Tuning a nanobody against human glycine cleavage system H protein

The starting design is a 125-residue nanobody, and its modelled position on the target is too uncertain to say how it sits. The target is the human mitochondrial glycine cleavage system H protein.

Target sequence: SVRKFTEKHEWVTTENGIGTVGISNFAQEALGDVVYCSLPEVGTKLNKQDEFGALESVKAASELYSPLSGEVTEINEALAENPGLVNKSCYEDGWLIKMTLSNPSELDELMSEEAYEKYIKSIEE

Starting nanobody: EVQLVESGGGLVQPGGSLRLSCAASGFTLNDYYMSWVRQAPGKGLEWIGRIKRNIAPAYNPSLKSLVTISRDNSKNTLYLQMNSLRAEDTATYYCARASEGTITPAGDLRGYDYWGQGTTVTVSS

The structures and outcomes here are all computed predictions, and none has been tested by experiment. Each variant makes one substitution in the parent sequence, meaning the best design so far, and is compared with it. Residues are numbered sequentially along each chain, not by an antibody scheme.

Is predicted binding gained or reduced with K52S, in the binder's CDR2 loop?

Result: Reduced. A long, positively charged lysine gives way to a small, neutral serine. Neither version can be placed reliably on the target, so contacts cannot explain the loss.

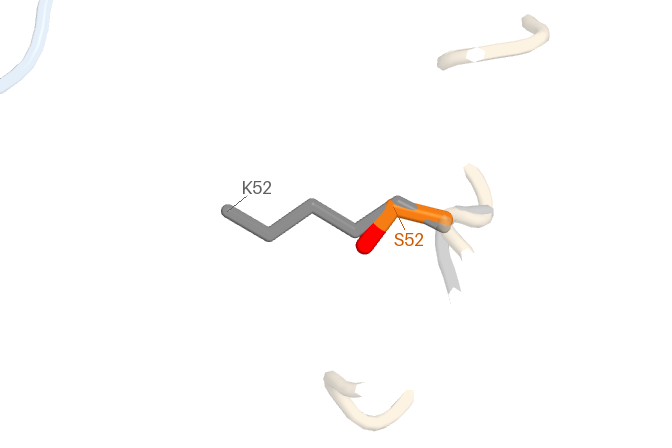
K52S with the old binder laid onto the new pose, the old side chain gray and the new one orange; target residues, blue in close-ups, are too distant to be drawn here. In every panel, a dashed line is a polar contact in that particular model; the text follows the consensus of the predictions, so the two can differ.

Does the K52H variant enhance predicted binding to the target?

Result: No, it is essentially unaltered. Histidine is tolerated better than serine, but with the pose still unsettled there is no telling why. Lys52 stays.

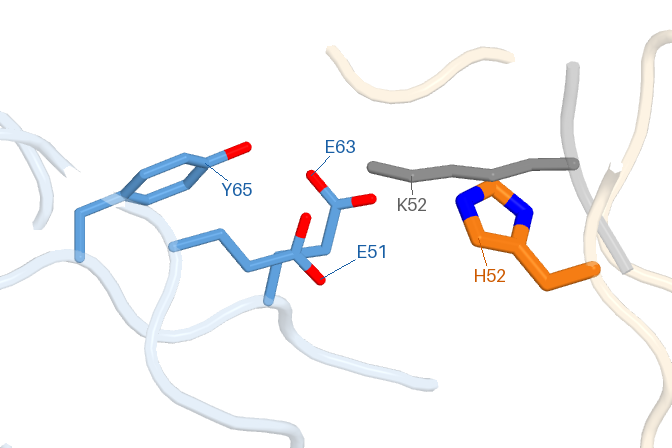
K52H beside target Glu51, Glu63 and Tyr65.

Does G111D, in CDR3, rate as positive, negative or null for predicted affinity?

Result: Negative. Aspartate adds a negative charge and restricts the backbone more than glycine does. Either could matter, but neither design has a trustworthy pose to judge from.

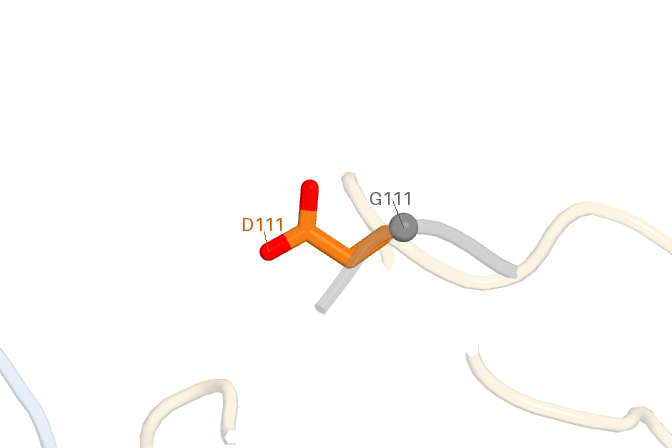
G111D with the old binder laid onto the new pose and no target residue near enough to draw.

Would I103L, also in CDR3, be expected to make this nanobody worse or better at binding?

Result: Neither better nor worse. The substitution moves a branch within a hydrophobic side chain of the same size, and the binder's placement remains uncertain. The starting design is still the parent sequence.

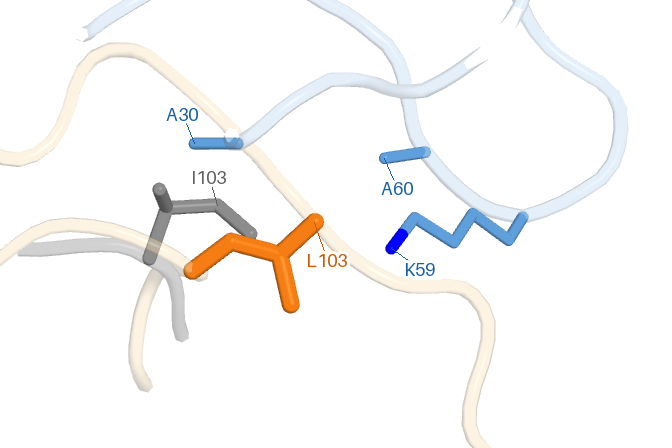
I103L with target Ala30, Lys59 and Ala60.

Is modelled binding gained or reduced with D108S, in CDR3?

Result: Gained, and D108S enters the parent sequence. The binder now takes up a credible pose, with Ser108 just brushing target Lys8, Ala61, Ser62, Glu63 and Tyr65. Such light contact suggests that the benefit lies in removing the aspartate, whose negative charge would sit poorly near target Glu63.

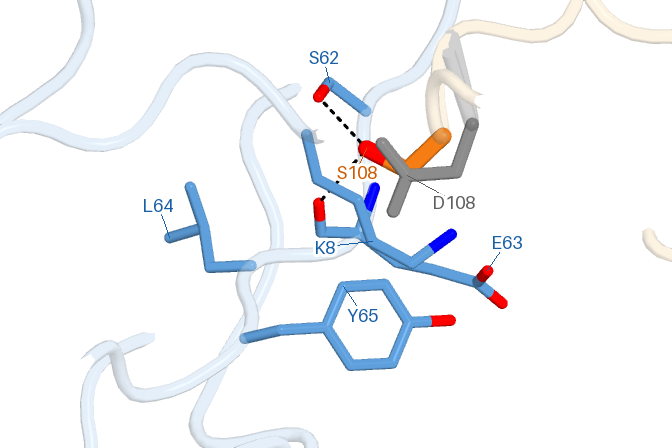
D108S among target Lys8, Ser62, Glu63, Leu64 and Tyr65.

Does the Y33R variant, altered in CDR1, enhance predicted binding?

Result: Yes, it does, and Y33R is carried forward. Binder Tyr33 hydrogen bonds to target Glu56 and rests against both that residue and Ala61. Arg33 keeps the Ala61 contact and forms salt bridges to Glu56 and Glu63. Its positively charged tip can engage both acids, which probably accounts for the gain.

The neighbours adjust too. Binder Arg50 settles against target Glu56, while binder Pro61 leaves target Tyr36 and binder Arg110 gives up its own salt bridge to Glu63.

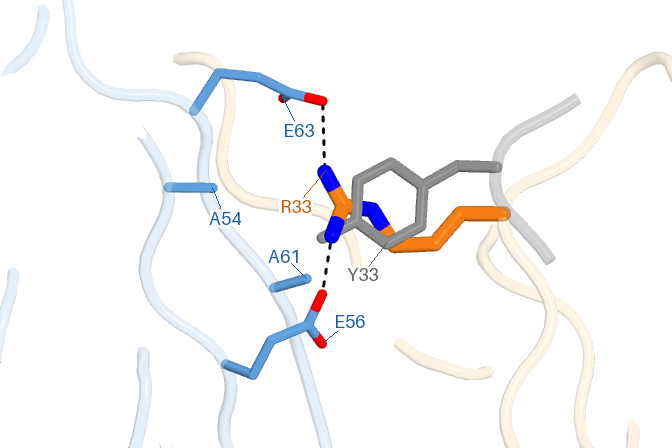
Y33R with target Ala54, Glu56, Ala61 and Glu63.

Is R50N, in CDR2, positive, negative or null for computed affinity?

Result: Negative, most likely. Binder Arg50 lies against target Glu56 and makes a salt bridge with it. Asn50 still touches that glutamate but offers a neutral hydrogen bond. Binder Trp47 adds a hydrogen bond to Glu56, and binder Leu109 loses contact with target Ala60. The hydrogen bonds seem not to make up for the charge pair.

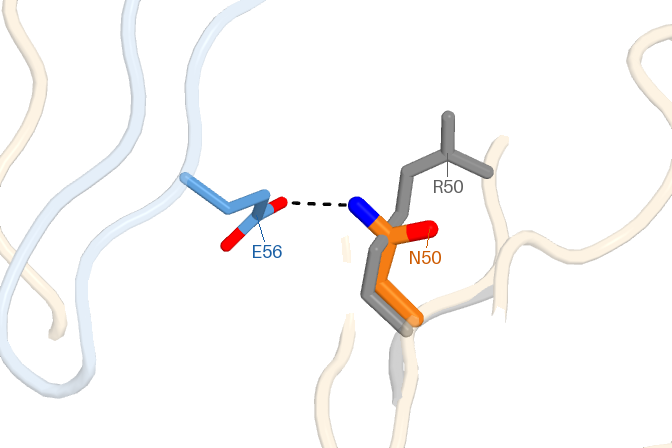
R50N next to target Glu56.

Would K52R make the binder's predicted hold on the target worse or better?

Result: Probably worse. Binder Lys52 now pairs with target Glu51 and Glu63, and arginine keeps both salt bridges while also leaning on Glu63. Elsewhere, binder Pro61, Ile103 and Thr104 gain contacts with target Tyr36, Ala30 and Ile123, respectively. Against that, binder Ala58 leaves target Tyr36, binder Leu109 leaves target Ala60, and binder Tyr112 loses a hydrogen bond to target Glu56. The bulkier tip may shift the fit, but this mixed exchange gives no clear cause.

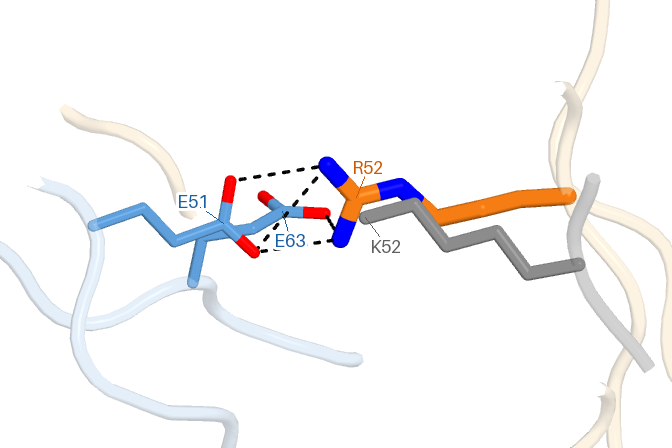
K52R with target Glu51 and Glu63.

Is predicted binding gained or reduced with G107L, in CDR3?

Result: Reduced. Binder Gly107 only grazes target Lys8, whereas Leu107 reaches target His9 and Ala27 and makes a backbone hydrogen bond to Ser62. Binder Pro61 returns to target Tyr36, and binder Arg110 pairs with target Glu63 again. However, binder Ser108 loses the hydrogen bonds it makes in the parent sequence, to target Ser62 and the Glu63 backbone, and binder Arg50 no longer lies against target Glu56. The added bulk appears to displace interactions worth more than those it creates.

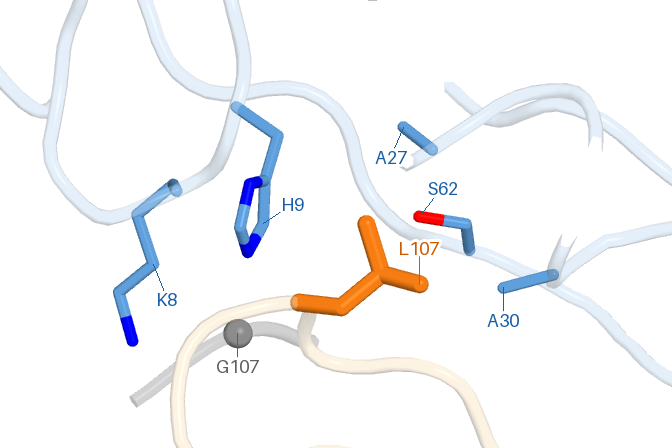
G107L among target Lys8, His9, Ala27, Ala30 and Ser62.

Does the A58F variant, altered in CDR2, enhance modelled binding?

Result: No, it reduces it sharply. The small methyl group of binder Ala58 sits against target Tyr36. With phenylalanine there, the binder no longer has a dependable pose, which suggests there is no room for a large ring.

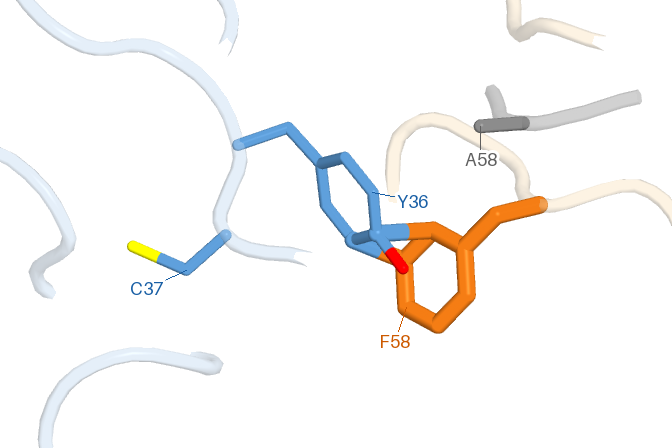
A58F beside target Tyr36 and Cys37.

Does R110V, in CDR3, rate as positive, negative or null for predicted affinity?

Result: Positive, and R110V joins D108S and Y33R in the parent sequence. Binder Arg110, without its earlier salt bridge, holds target Ala61 only through a backbone-to-backbone hydrogen bond. Val110 keeps that bond and also packs against the alanine. Valine favors extended backbones and offers a compact nonpolar surface, so it plausibly suits this target strand better than a long, unpaired arginine.

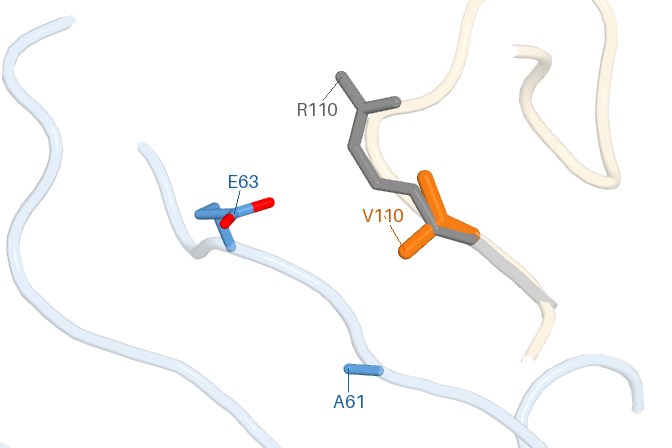
R110V with target Ala61 and Glu63.

Would L109T, one position earlier, be expected to make binding worse or better?

Result: Neither better nor worse, so Leu109 stays. The leucine nestles against target Ala30, Leu31 and Ser62, while threonine keeps Leu31 and hydrogen bonds to Ser62. Binder Pro105 and Ser108 gain hydrogen bonds with target Lys8, but Ser108 loses its bond to Ser62, and binder Thr104 and Pro105 come away from target Phe26 and Ile123. New polar contacts seem roughly to offset the lost packing.

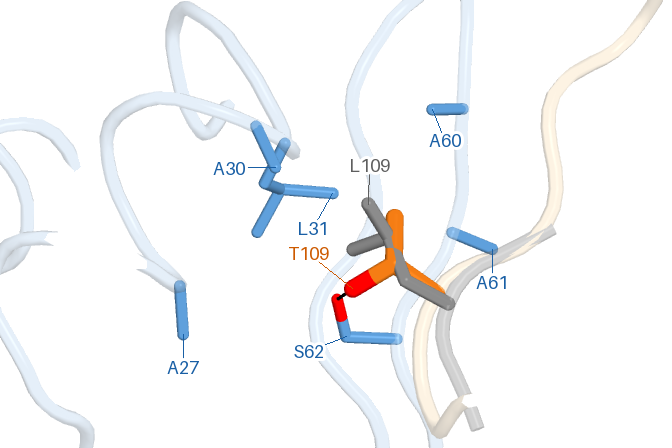
L109T among target Ala27, Ala30, Leu31, Ala60, Ala61 and Ser62.

Is computed binding gained or reduced with R33F?

Result: Greatly reduced. Phenylalanine cannot make the salt bridges that binder Arg33 forms with target Glu56 and Glu63, and the pose becomes unreliable. It also lacks the hydroxyl that could link the original tyrosine to Glu56. All three residues fit the idea that this spot needs a polar partner for the acids, preferably a positive one.

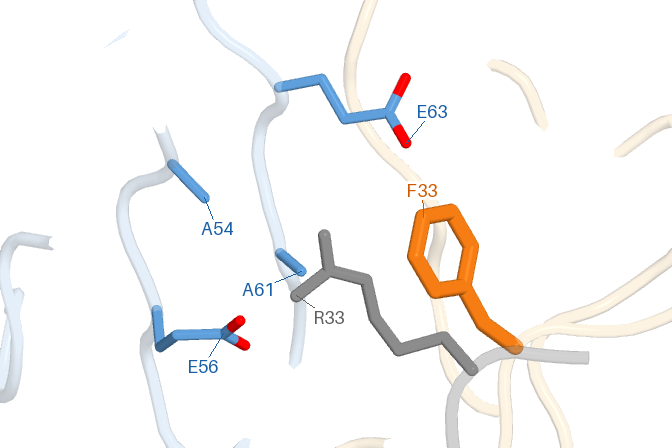
R33F with target Ala54, Glu56, Ala61 and Glu63.

Does the T104F variant, altered in CDR3, enhance predicted binding?

Result: No, it is about the same, and Thr104 stays. The threonine touches Phe26 on a target helix. Phenylalanine extends that contact to target Ala30, while binder Pro105 loses target Ile123. There appears to be room for a ring here, but no net reward.

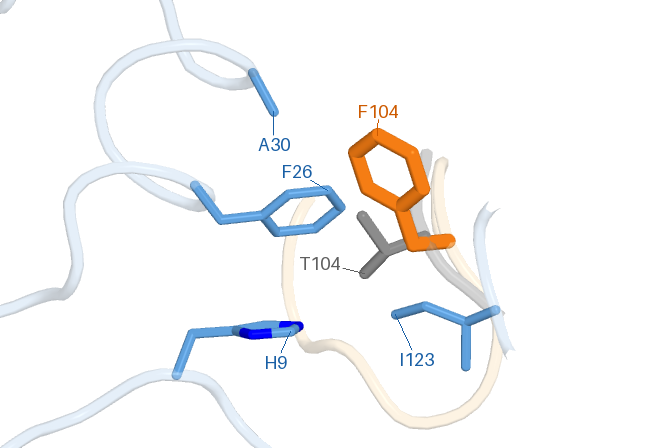
T104F with target His9, Phe26, Ala30 and Ile123.

Is Y112V, in CDR3, positive, negative or null for modelled affinity?

Result: Strongly negative. Binder Tyr112 lies across target Lys59 and Ala60 and shares a backbone hydrogen bond with Lys59. Valine retains both Lys59 interactions but misses Ala60, while binder Trp47 picks up target Val58. The contact changes look small for so large a drop, though the broad surface of the ring may be what is missed.

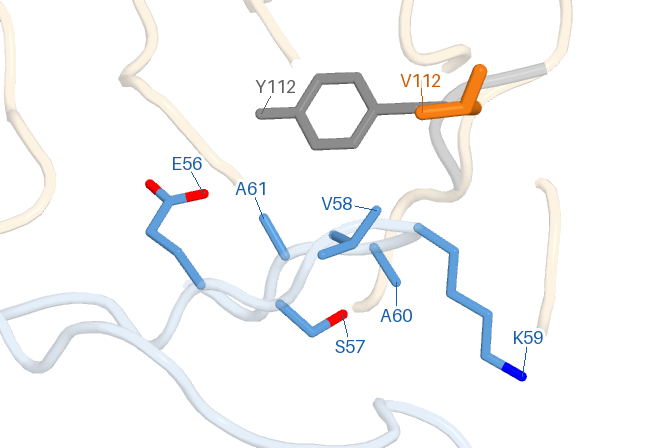
Y112V along the target stretch from Glu56 to Ala61.

Would R50N make predicted binding worse or better now that the parent sequence carries Val110?

Result: Worse. Again the salt bridge from binder Arg50 to target Glu56 becomes a hydrogen bond, and this time binder Lys52 also loses its bridge to target Glu51. Binder Trp47 gains contact with target Val58, and the binder's Pro105 backbone hydrogen bonds to target Tyr119. Both tests of this substitution point to the value of a positive charge at position 50.

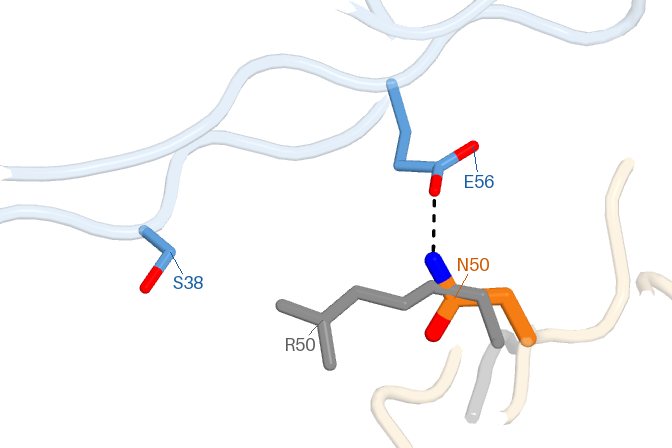
R50N with target Ser38 and Glu56.

Is predicted binding gained or reduced with Y112K?

Result: Reduced, by a wide margin. Binder Lys112 preserves the tyrosine's contacts with target Lys59 and Ala60. It adds a salt bridge to target Glu56 and hydrogen bonds to the backbone of Ser57 and Val58, and both it and binder Trp47 now touch Val58.

These added contacts do not explain the loss. Stripping water from a lysine may be costly, especially to reach a glutamate already served by binder Arg33 and Arg50. Since valine also fares badly, the simplest inference is that the tyrosine ring matters.

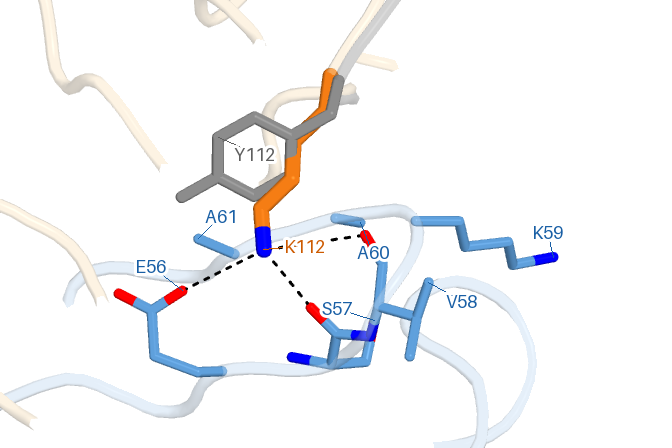
Y112K along the target stretch from Glu56 to Ala61.

Does the T104I variant enhance computed binding?

Result: No, it is essentially unaltered, and the substitution is not kept. Isoleucine spreads beyond threonine's contact with target Phe26 to His9, Ala27 and Ala30. The binder's Pro105 backbone bonds to His9, binder Trp115 meets target Val58, and binder Tyr112 takes over from Val110 in packing against target Ala61. As with phenylalanine, more nonpolar contact here brings no evident advantage.

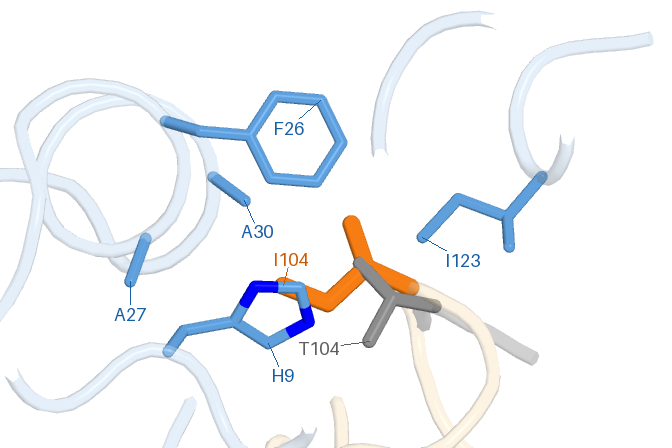
T104I with target His9, Phe26, Ala27, Ala30 and Ile123.

The best design overall carries Y33R, D108S and R110V. It is predicted to bind far better than the starting nanobody, with moderate confidence in the modelled interface.

Final sequence: EVQLVESGGGLVQPGGSLRLSCAASGFTLNDYRMSWVRQAPGKGLEWIGRIKRNIAPAYNPSLKSLVTISRDNSKNTLYLQMNSLRAEDTATYYCARASEGTITPAGSLVGYDYWGQGTTVTVSS

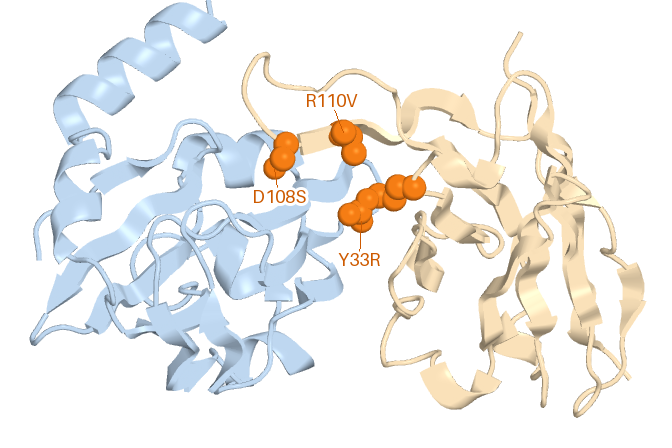
The whole final complex, with the target pale blue, the binder pale orange and the side chains changed by Y33R, D108S and R110V as orange spheres.

The predictions favor a binder that meets the target's acidic patch with well-placed positive charges. Binder Arg33 spans target Glu56 and Glu63, Arg50 pairs with Glu56, and Lys52 pairs with Glu51 and Glu63. Phenylalanine at 33 and asparagine at 50 are best avoided, and no replacement tried at 52 improves on lysine.

In CDR3, they favor uncharged residues that follow the target from Lys59 to Glu63: a small, polar Ser108, a compact Val110 and an aromatic Tyr112, the latter two bonded backbone to backbone with the target. Binder positions 104 and 109, which face a target helix, are more forgiving. The binder's framework adds nonpolar contacts that no substitution tests, with Val37 and Leu45 on target Val58, and Trp47 on target Val35 and Tyr36.

The predictions disfavor bulk at binder positions 58 and 107, aspartate at 108 or 111, and trading the Tyr112 ring for valine or lysine, even where a substitution brings extra contacts.